# Question by question: a minibinder on a dihydropteroate synthase-related protein

What does a binder do with an exposed tryptophan near the very start of its target's chain? Here the starting minibinder, 65 residues long, lays one helix against it and pairs one strand with a neighboring target strand. The target is the dihydropteroate synthase-related protein of Amycolatopsis mediterranei, possibly one domain of it.

Target: MWIDPGIGFGKTVEDNVRLLRRMPAMCDLGIPVLLGVSRKSFIGAVTGRDVEDRLPGSLALIAPAWSAGVDIIRVHDVPQTCDTITMLEAVWGDR

Starting design: QEIIKSKGESEDEAFRVAVEEARKLRPPSSRRLVAELPKKISDNIYESRVAFGGKIRTFRIIVVN

Co-folded model of the target and the binder:
Amino acid sequence: MWIDPGIGFGKTVEDNVRLLRRMPAMCDLGIPVLLGVSRKSFIGAVTGRDVEDRLPGSLALIAPAWSAGVDIIRVHDVPQTCDTITMLEAVWGDR
Amino acid sequence: QEIIKSKGESEDEAFRVAVEEARKLRPPSSRRLVAELPKKISDNIYESRVAFGGKIRTFRIIVVN
Repeated sequence: MWIDPGIGFGKTVEDNVRLLRRMPAMCDLGIPVLLGVSRKSFIGAVTGRDVEDRLPGSLALIAPAWSAGVDIIRVHDVPQTCDTITMLEAVWGDR
Repeated sequence: QEIIKSKGESEDEAFRVAVEEARKLRPPSSRRLVAELPKKISDNIYESRVAFGGKIRTFRIIVVN
């Protein structure tokens, strides 16, 4: 059982950004949290990139998700996402 | 590879089933899952890769009645 805030589903760019800012509060509820942002249209609206070129924008959002304590990260690009998390853990994981 | 049976045919159901099985298999030291959106590979089969515990595992979800 987990919480899925539904990034993208019927939401404006501003709504999606607002939900992302609330990830730490969601993760503090003690229930696993899922985040699915990969290649979504709001990334294109912010960066100007077509869906094929949204990997950097998608990976950038992994950092705040990792920091907030998100438990399940739903993506298209598994190895690249894993590398991102590995580096975040190497730099920050044991402060 | 992991083989899982599912009653639902949707990508959302296949994803849920794959993640639930991955959560059962993950070691205690690896709380975070990186899960692929399922790919439909035939009429009744989806595949999803899920990474945990330093490994990437392929889950094959077979739709059944």

That tryptophan is the target's Trp2, and binder residues Arg16, Val19, Glu20 and Arg23 pack on it. Binder strand 2 pairs with target residues Asp71 to Val75. Structures and binding effects alike are computed estimates, still awaiting any experimental test. Each design alters the current lead, and its changes are kept only if it is predicted to bind better.

## 1. Val34→Leu

Can a larger side chain serve in strand 2, where the binder's Val34 packs on the target's Val78, Thr81 and Cys82?

Result: the design is predicted to bind far worse, so the starting design remains the current lead. Leu34 keeps those contacts and adds Ile73 and Val75, while Arg32 loses its packing on Asp71 and Ile73. The extra bulk may simply be too much here.

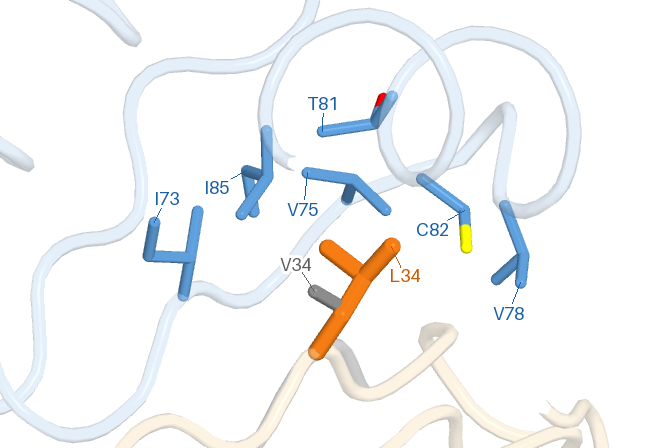
Close-up of Val34→Leu, old side chain gray, new one orange and target residues blue, including Val78, Thr81 and Cys82. Each close-up shows one of several predicted models, with close polar atoms joined by dashes; some don't hold up in repeat predictions, and the text doesn't count them.

## 2. Arg32→His/Leu33→Ile/Arg49→Glu/Val64→Ile

What if four positions change together? The binder's Arg32, in a loop, packs on target Trp66, Asp71 and Ile73, and its side chain hydrogen-bonds to the backbone of Val70. Leu33 pairs backbone to backbone with Asp71 and Ile73. Arg49, in strand 4, only grazes the target, and Val64 has no steady contact.

Result: predicted affinity is about unchanged, and the lead stays. His32 makes only loose contacts, Ile33 keeps the backbone pairing, and Glu49 packs on Val78. Gains and losses may offset each other, as histidine is smaller than arginine.

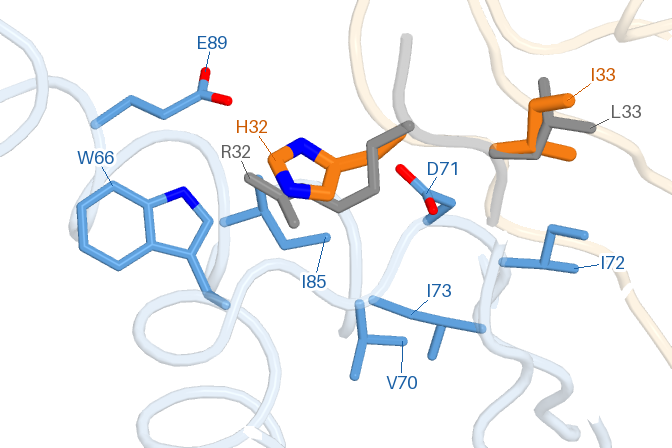
Close-up of Arg32→His and Leu33→Ile, with target residues including Trp66, Asp71 and Ile73.

## 3. Phe15→Leu/Val19→Phe/Arg32→Trp/Glu36→Leu

Could more nonpolar surface help? In helix 1, the binder's Phe15 packs on target Leu34 and Arg74, and Val19 on Trp2 and Ile72. Arg32 holds Trp66, Asp71, Ile73 and Val70 as before, and Glu36, in strand 2, packs on Val78.

Result: predicted affinity decreases sharply, and the changes are dropped. The model offers no placement reliable enough to read contacts from. Losing arginine's charge beside Asp71 may contribute, but four changes share the result.

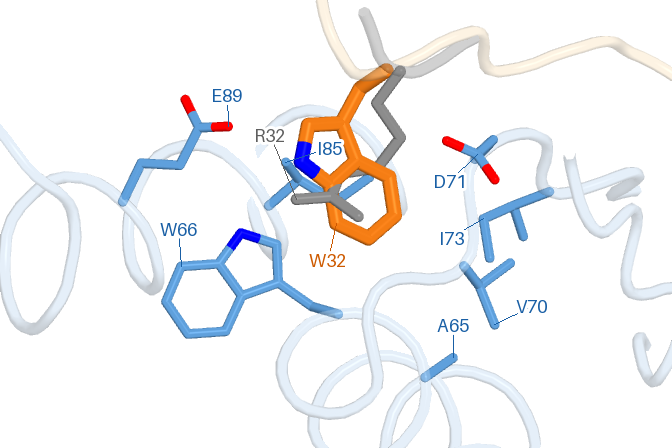
Close-up of Arg32→Trp, with target residues including Trp66, Val70 and Asp71.

## 4. Glu2→Ile

Does a residue that never steadily touches the target matter? Glu2 sits in the binder's strand 1, away from the interface.

Result: this design is predicted to bind better and becomes the current lead. Ile2 makes no target contact either, though Ile56 now also packs on the target's Pro79. Isoleucine suits strands well, so the benefit may come through the binder's own fold.

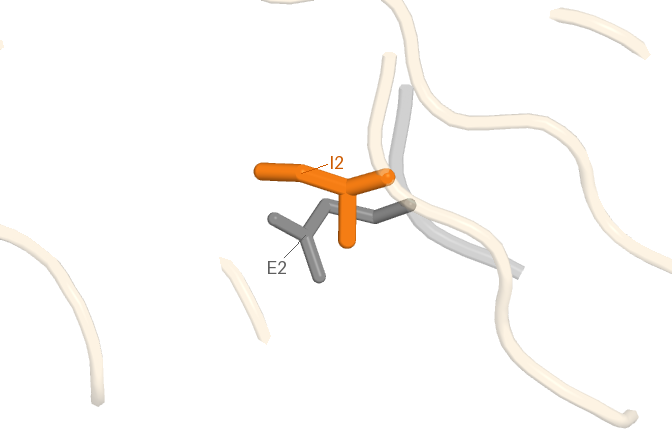
Close-up of Glu2→Ile, with no target residue close enough to be drawn.

## 5. Ile2→Glu/Gly8→Lys/Arg32→Leu/Leu37→Pro

What follows if position 2 reverts while three others change? Ile2 and Gly8 have no steady target contact. Arg32 has its packing and its hydrogen bond to Val70; Leu37, in a loop, packs on target Arg74, Val75 and His76 and shares a backbone hydrogen bond with Val75.

Result: the design is predicted to bind worse, and the lead holds. Leu32 packs on several residues, including Trp66 and Ile85, but its nonpolar side chain cannot replace arginine's hydrogen bond. Pro37 loses the backbone bond with Val75. Which change costs most is unresolved.

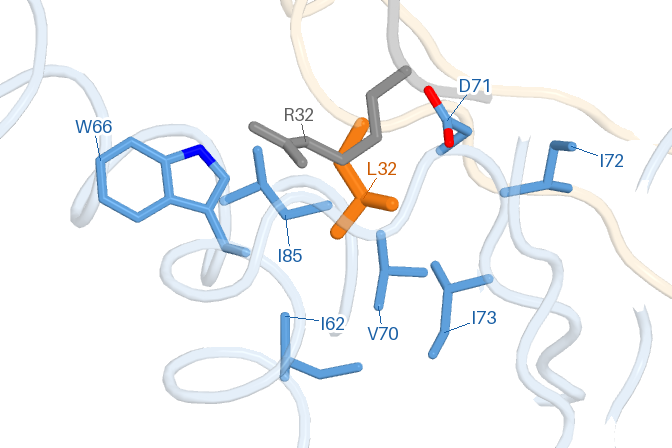
Close-up of Arg32→Leu, with target residues including Trp66, Val70 and Ile85.

## 6. Val63→Asp

Can strand 5 of the binder take a charge at Val63, which has no steady target contact?

Result: predicted affinity falls by a large margin; the lead is unchanged. Asp63 does not reach the target. Elsewhere, Asp12 gains a salt bridge with target Arg74, while Ile56 loses Val78 and Arg32 loses Ile73. A charge in place of a nonpolar side chain may disturb the binder's own fold.

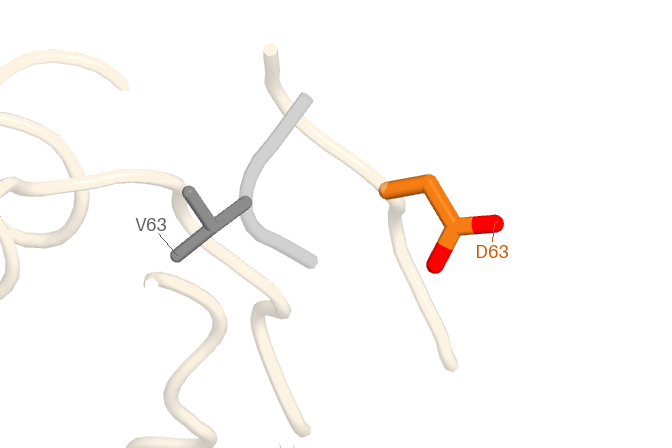
Close-up of Val63→Asp, the old binder laid onto the new pose, with no target residue close enough to be drawn.

## 7. Arg16→Tyr/Arg32→Ile/Leu33→Lys/Arg49→Gln

Are three arginines and a leucine replaceable at once? Arg16, in helix 1, packs on target Trp2; Arg32 grips Trp66, Asp71, Ile73 and Val70; Leu33 pairs with Asp71 and Ile73; Arg49 sits loosely near His76, Val78 and Pro79.

Result: the design is predicted to bind far worse and is set aside. No trustworthy pose emerges, so its contacts stay unknown. The loss of positive charge at 16 and 32 may matter, but no single change can be blamed.

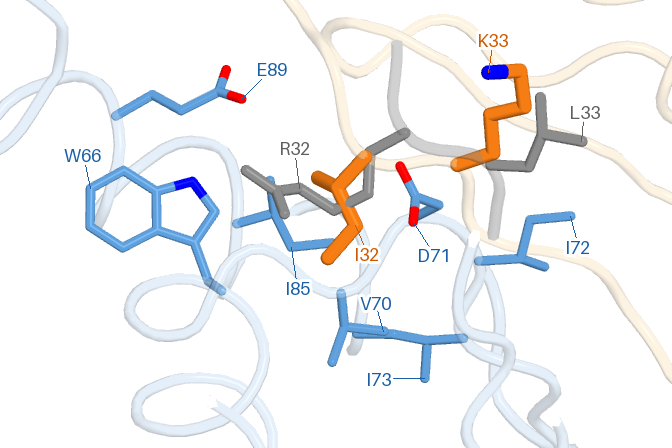
Close-up of Arg32→Ile and Leu33→Lys, with target residues including Trp66, Asp71 and Ile73.

## 8. Arg16→Leu

Is packing on Trp2 all that the binder's Arg16 provides?

Result: predicted affinity decreases, and Arg16 stays. Leu16 still packs on Trp2, so the listed contact is the same. What is missing is the positive charge, which can interact favorably with an aromatic ring.

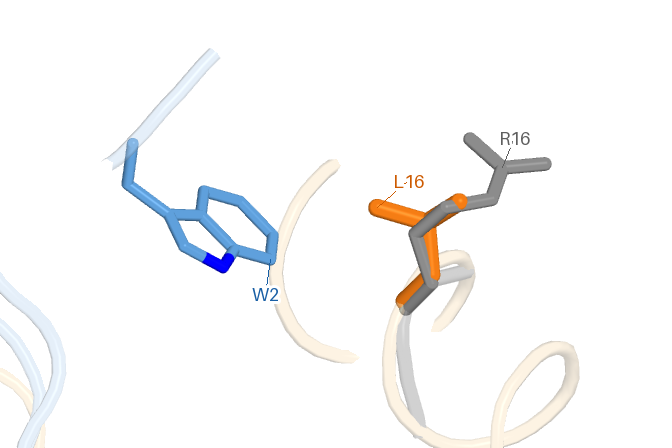
Close-up of Arg16→Leu, with target Trp2.

## 9. Phe15→Leu/Arg31→Lys/Arg32→Lys/Ala35→Leu

Will lysine do arginine's work? Arg31 forms a salt bridge with target Asp71, and Arg32 has its usual packing and hydrogen bond. Phe15 packs on Leu34 and Arg74, while Ala35 pairs backbone to backbone with Ile73 and Val75.

Result: far weaker binding is predicted, and nothing is carried forward. Lys32 still packs on Trp66 and bonds to the Val70 backbone, and Leu35 keeps its pairing. But Lys31 is only loosely near Asp71, and Leu15 loses Leu34, perhaps because it is smaller than phenylalanine. The shares cannot be separated.

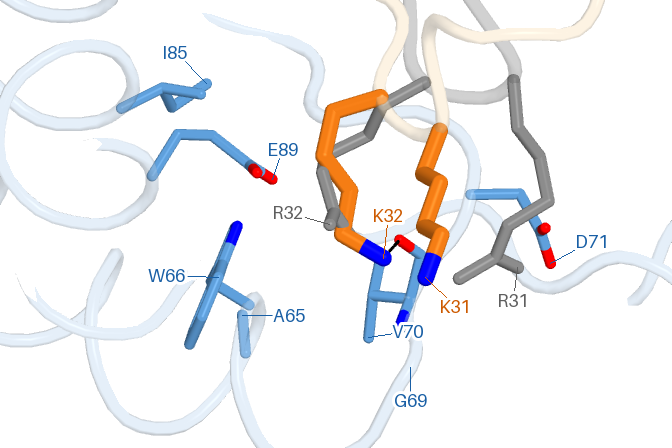
Close-up of Arg32→Lys and Arg31→Lys, with target residues including Trp66, Val70 and Asp71.

## 10. Ser48→Ala

Does a hydroxyl matter at Ser48, in binder strand 4, with no steady target contact?

Result: predicted affinity is essentially level, so the lead stays. Ala48 also makes no contact; Arg49 gains Pro79 while Arg23 loses Trp2. The swap is small and remote from the target, which may be why little changes.

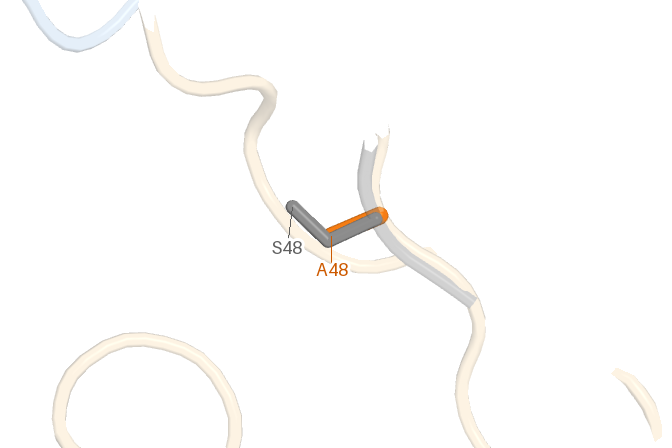
Close-up of Ser48→Ala, with no target residue close enough to be drawn.

## 11. Arg23→Trp

Could a broad aromatic ring replace the binder's Arg23, which packs from helix 1 on target Trp2 and Pro32?

Result: no real difference is predicted, and Arg23 is retained. Trp23 packs on Pro32, Asp71 and Ile72 but not Trp2, and Arg31 loses its salt bridge with Asp71. The larger surface may roughly pay for what is lost.

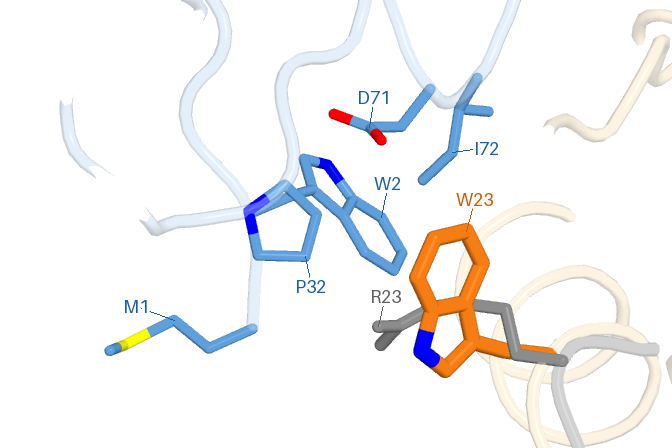
Close-up of Arg23→Trp, with target residues including Trp2, Pro32 and Ile72.

## 12. Glu36→Gln

Does the negative charge count at Glu36, which packs on the target's Val78?

Result: the design is predicted to bind about as well as the lead, which stands. Gln36 keeps Val78 and adds a side-chain hydrogen bond to the backbone of His76. That bond brings no predicted gain; evidently the charge is not essential.

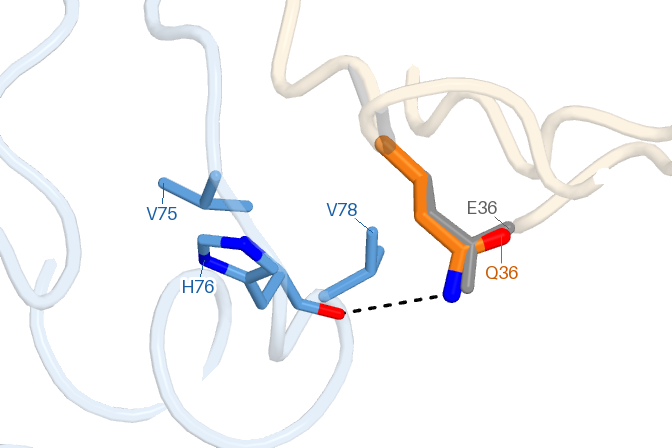
Close-up of Glu36→Gln, with target Val75, His76 and Val78.

## 13. Lys5→Thr

What does Lys5 contribute from strand 1, without a steady target contact?

Result: predicted affinity hardly moves, and Lys5 remains. Thr5 makes no target contact either, consistent with a position outside the interface.

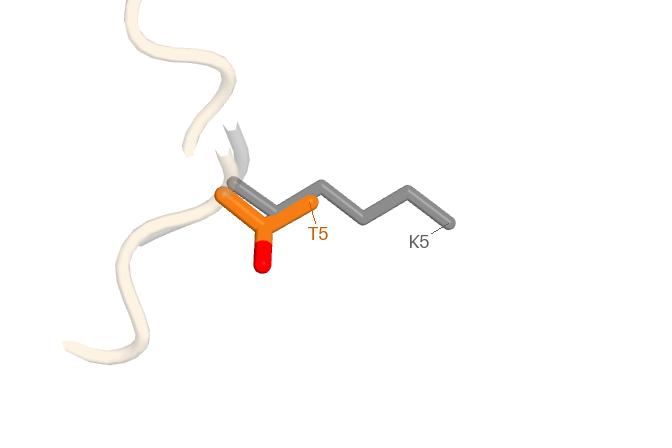
Close-up of Lys5→Thr, with no target residue close enough to be drawn.

## 14. Val34→Gln

Can a polar side chain take over from Val34, against target Val78, Thr81 and Cys82?

Result: a large drop in affinity is predicted, and valine stays. The model settles on no dependable pose. Glutamine is both bulkier and more polar than valine, a likely poor match for this largely nonpolar patch.

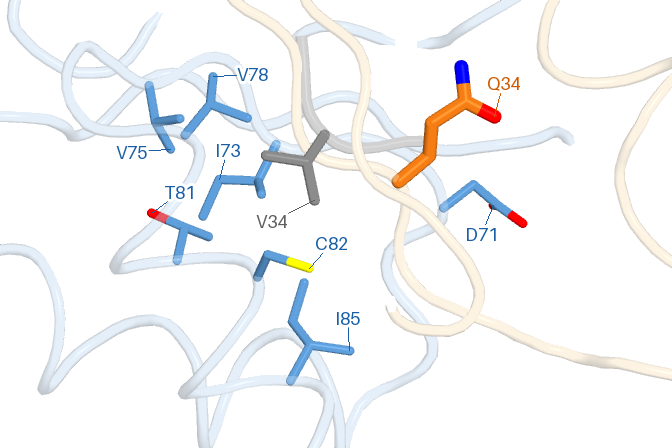
Close-up of Val34→Gln, with target residues including Val78, Thr81 and Cys82.

## 15. Leu33→Ala

If Leu33 bonds to Asp71 and Ile73 through its backbone, is its side chain dispensable?

Result: the design is predicted to bind worse, so the answer leans to no, and the lead is kept. Ala33 retains both backbone partners and packs on Ile72, but Arg31 loses its salt bridge with Asp71 and Arg23 loses Trp2. Alanine suits strands less well than leucine, which may weaken this edge.

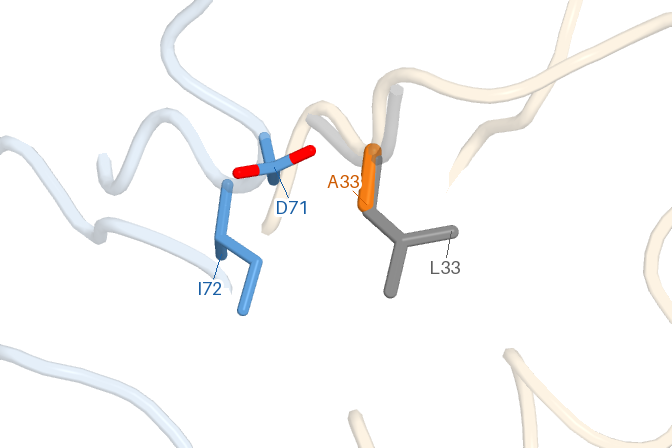
Close-up of Leu33→Ala, with target Asp71 and Ile72.

## 16. Arg32→Gln/Val34→Ile/Glu36→Ile/Ile56→Tyr

How does the strand respond to four changes at or near it? Arg32 packs on Trp66, Asp71 and Ile73 and bonds to Val70; Val34 packs on Val78, Thr81 and Cys82; Glu36 on Val78; and Ile56, in strand 5, on Val78 and Pro79.

Result: predicted affinity decreases greatly, and the lead survives. Ile34 and Ile36 now make the backbone pairings that belonged to residues 33 and 35, so the strand appears shifted by one residue. Gln32 has only loose contacts; Tyr56 packs on Pro79 and Cys82 and bonds to the Pro79 backbone. Added bulk at 34 may favor the shift, though the changes are not separated.

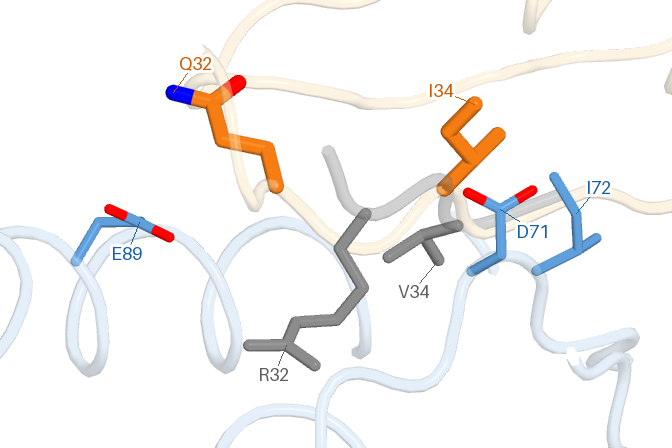
Close-up of Arg32→Gln and Val34→Ile, the old binder laid onto the new pose, with target Asp71, Ile72 and Glu89.

## 17. Glu9→Ser/Leu33→Val/Arg49→Glu/Ile56→Val

And if the changes are gentler at the strand? Glu9, in a loop, has no steady target contact. Leu33 pairs with Asp71 and Ile73, Arg49 lies loosely near His76, Val78 and Pro79, and Ile56 packs on Val78 and Pro79.

Result: the design is predicted to bind better, and all four changes enter the current lead. Val33 keeps the backbone pairing, but Val56 has no steady contact and Glu49 only a loose one near Val78. The contacts do not explain the gain. Valine's preference for strands may help at 33, but no change can be credited alone.

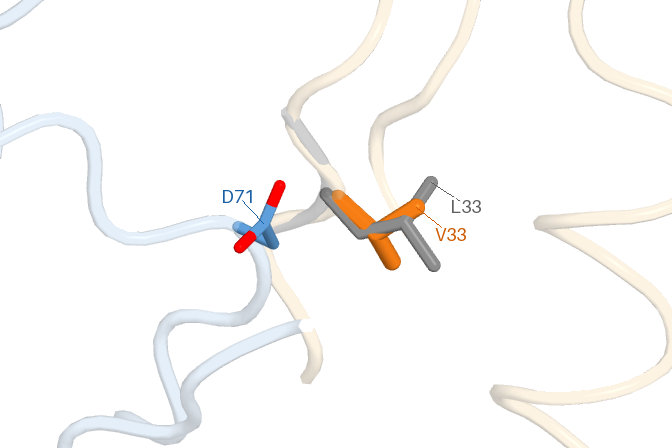
Close-up of Leu33→Val, with target Asp71.

## 18. Arg23→Met

Does Arg23, now packing on target Trp2, Pro32 and Ile72, need its charge?

Result: predicted affinity is about the same, and the lead keeps arginine. Met23 packs on the same three residues, perhaps because it too is long and flexible.

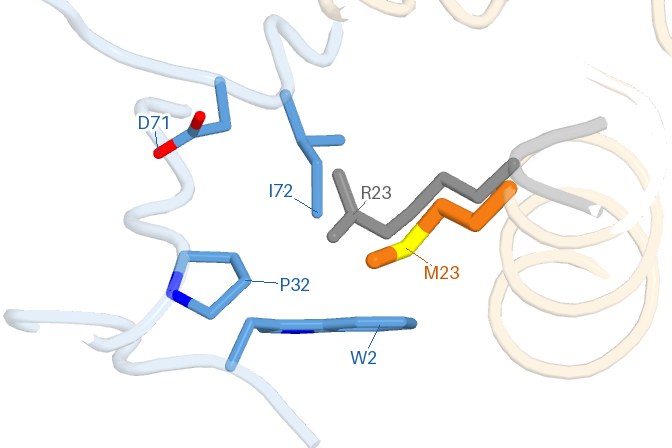
Close-up of Arg23→Met, with target Trp2, Pro32, Asp71 and Ile72.

## The final design

The best design overall is the lead from design 17. It carries Glu2→Ile, Glu9→Ser, Leu33→Val, Arg49→Glu and Ile56→Val, and is predicted to bind better than the start.

Final design: QIIIKSKGSSEDEAFRVAVEEARKLRPPSSRRVVAELPKKISDNIYESEVAFGGKVRTFRIIVVN

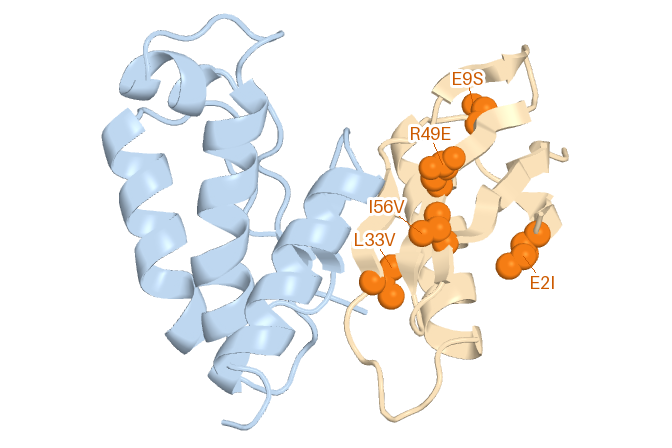
The whole final complex, target pale blue and binder pale orange, with side chains that differ from the start as orange spheres.

## What does this target want from a binder?

The predictions favor a strand that pairs with the target's Asp71, Ile73 and Val75 through binder residues 33, 35 and 37. Position 33 favors a strand-friendly nonpolar side chain; alanine alone is predicted to be worse. Proline at 37 lost a backbone bond, though in a mixed design.

Position 34 wants valine: leucine and glutamine each cost heavily alone, and isoleucine appeared in a poor combination. At Trp2, Arg16 is favored over leucine, while position 23 tolerates arginine, tryptophan or methionine.

Arg32 is the natural choice beside Trp66, Asp71 and Glu89, with which it forms a salt bridge in the final model. No replacement appeared in an improved design, but none was tested alone. Phe15, packing on Leu34 and Arg74, carries the same doubt.

Away from the interface, isoleucine at 2 helps, and a charge at 63 is best avoided. A binder's own fold seems to matter here as well as its contacts.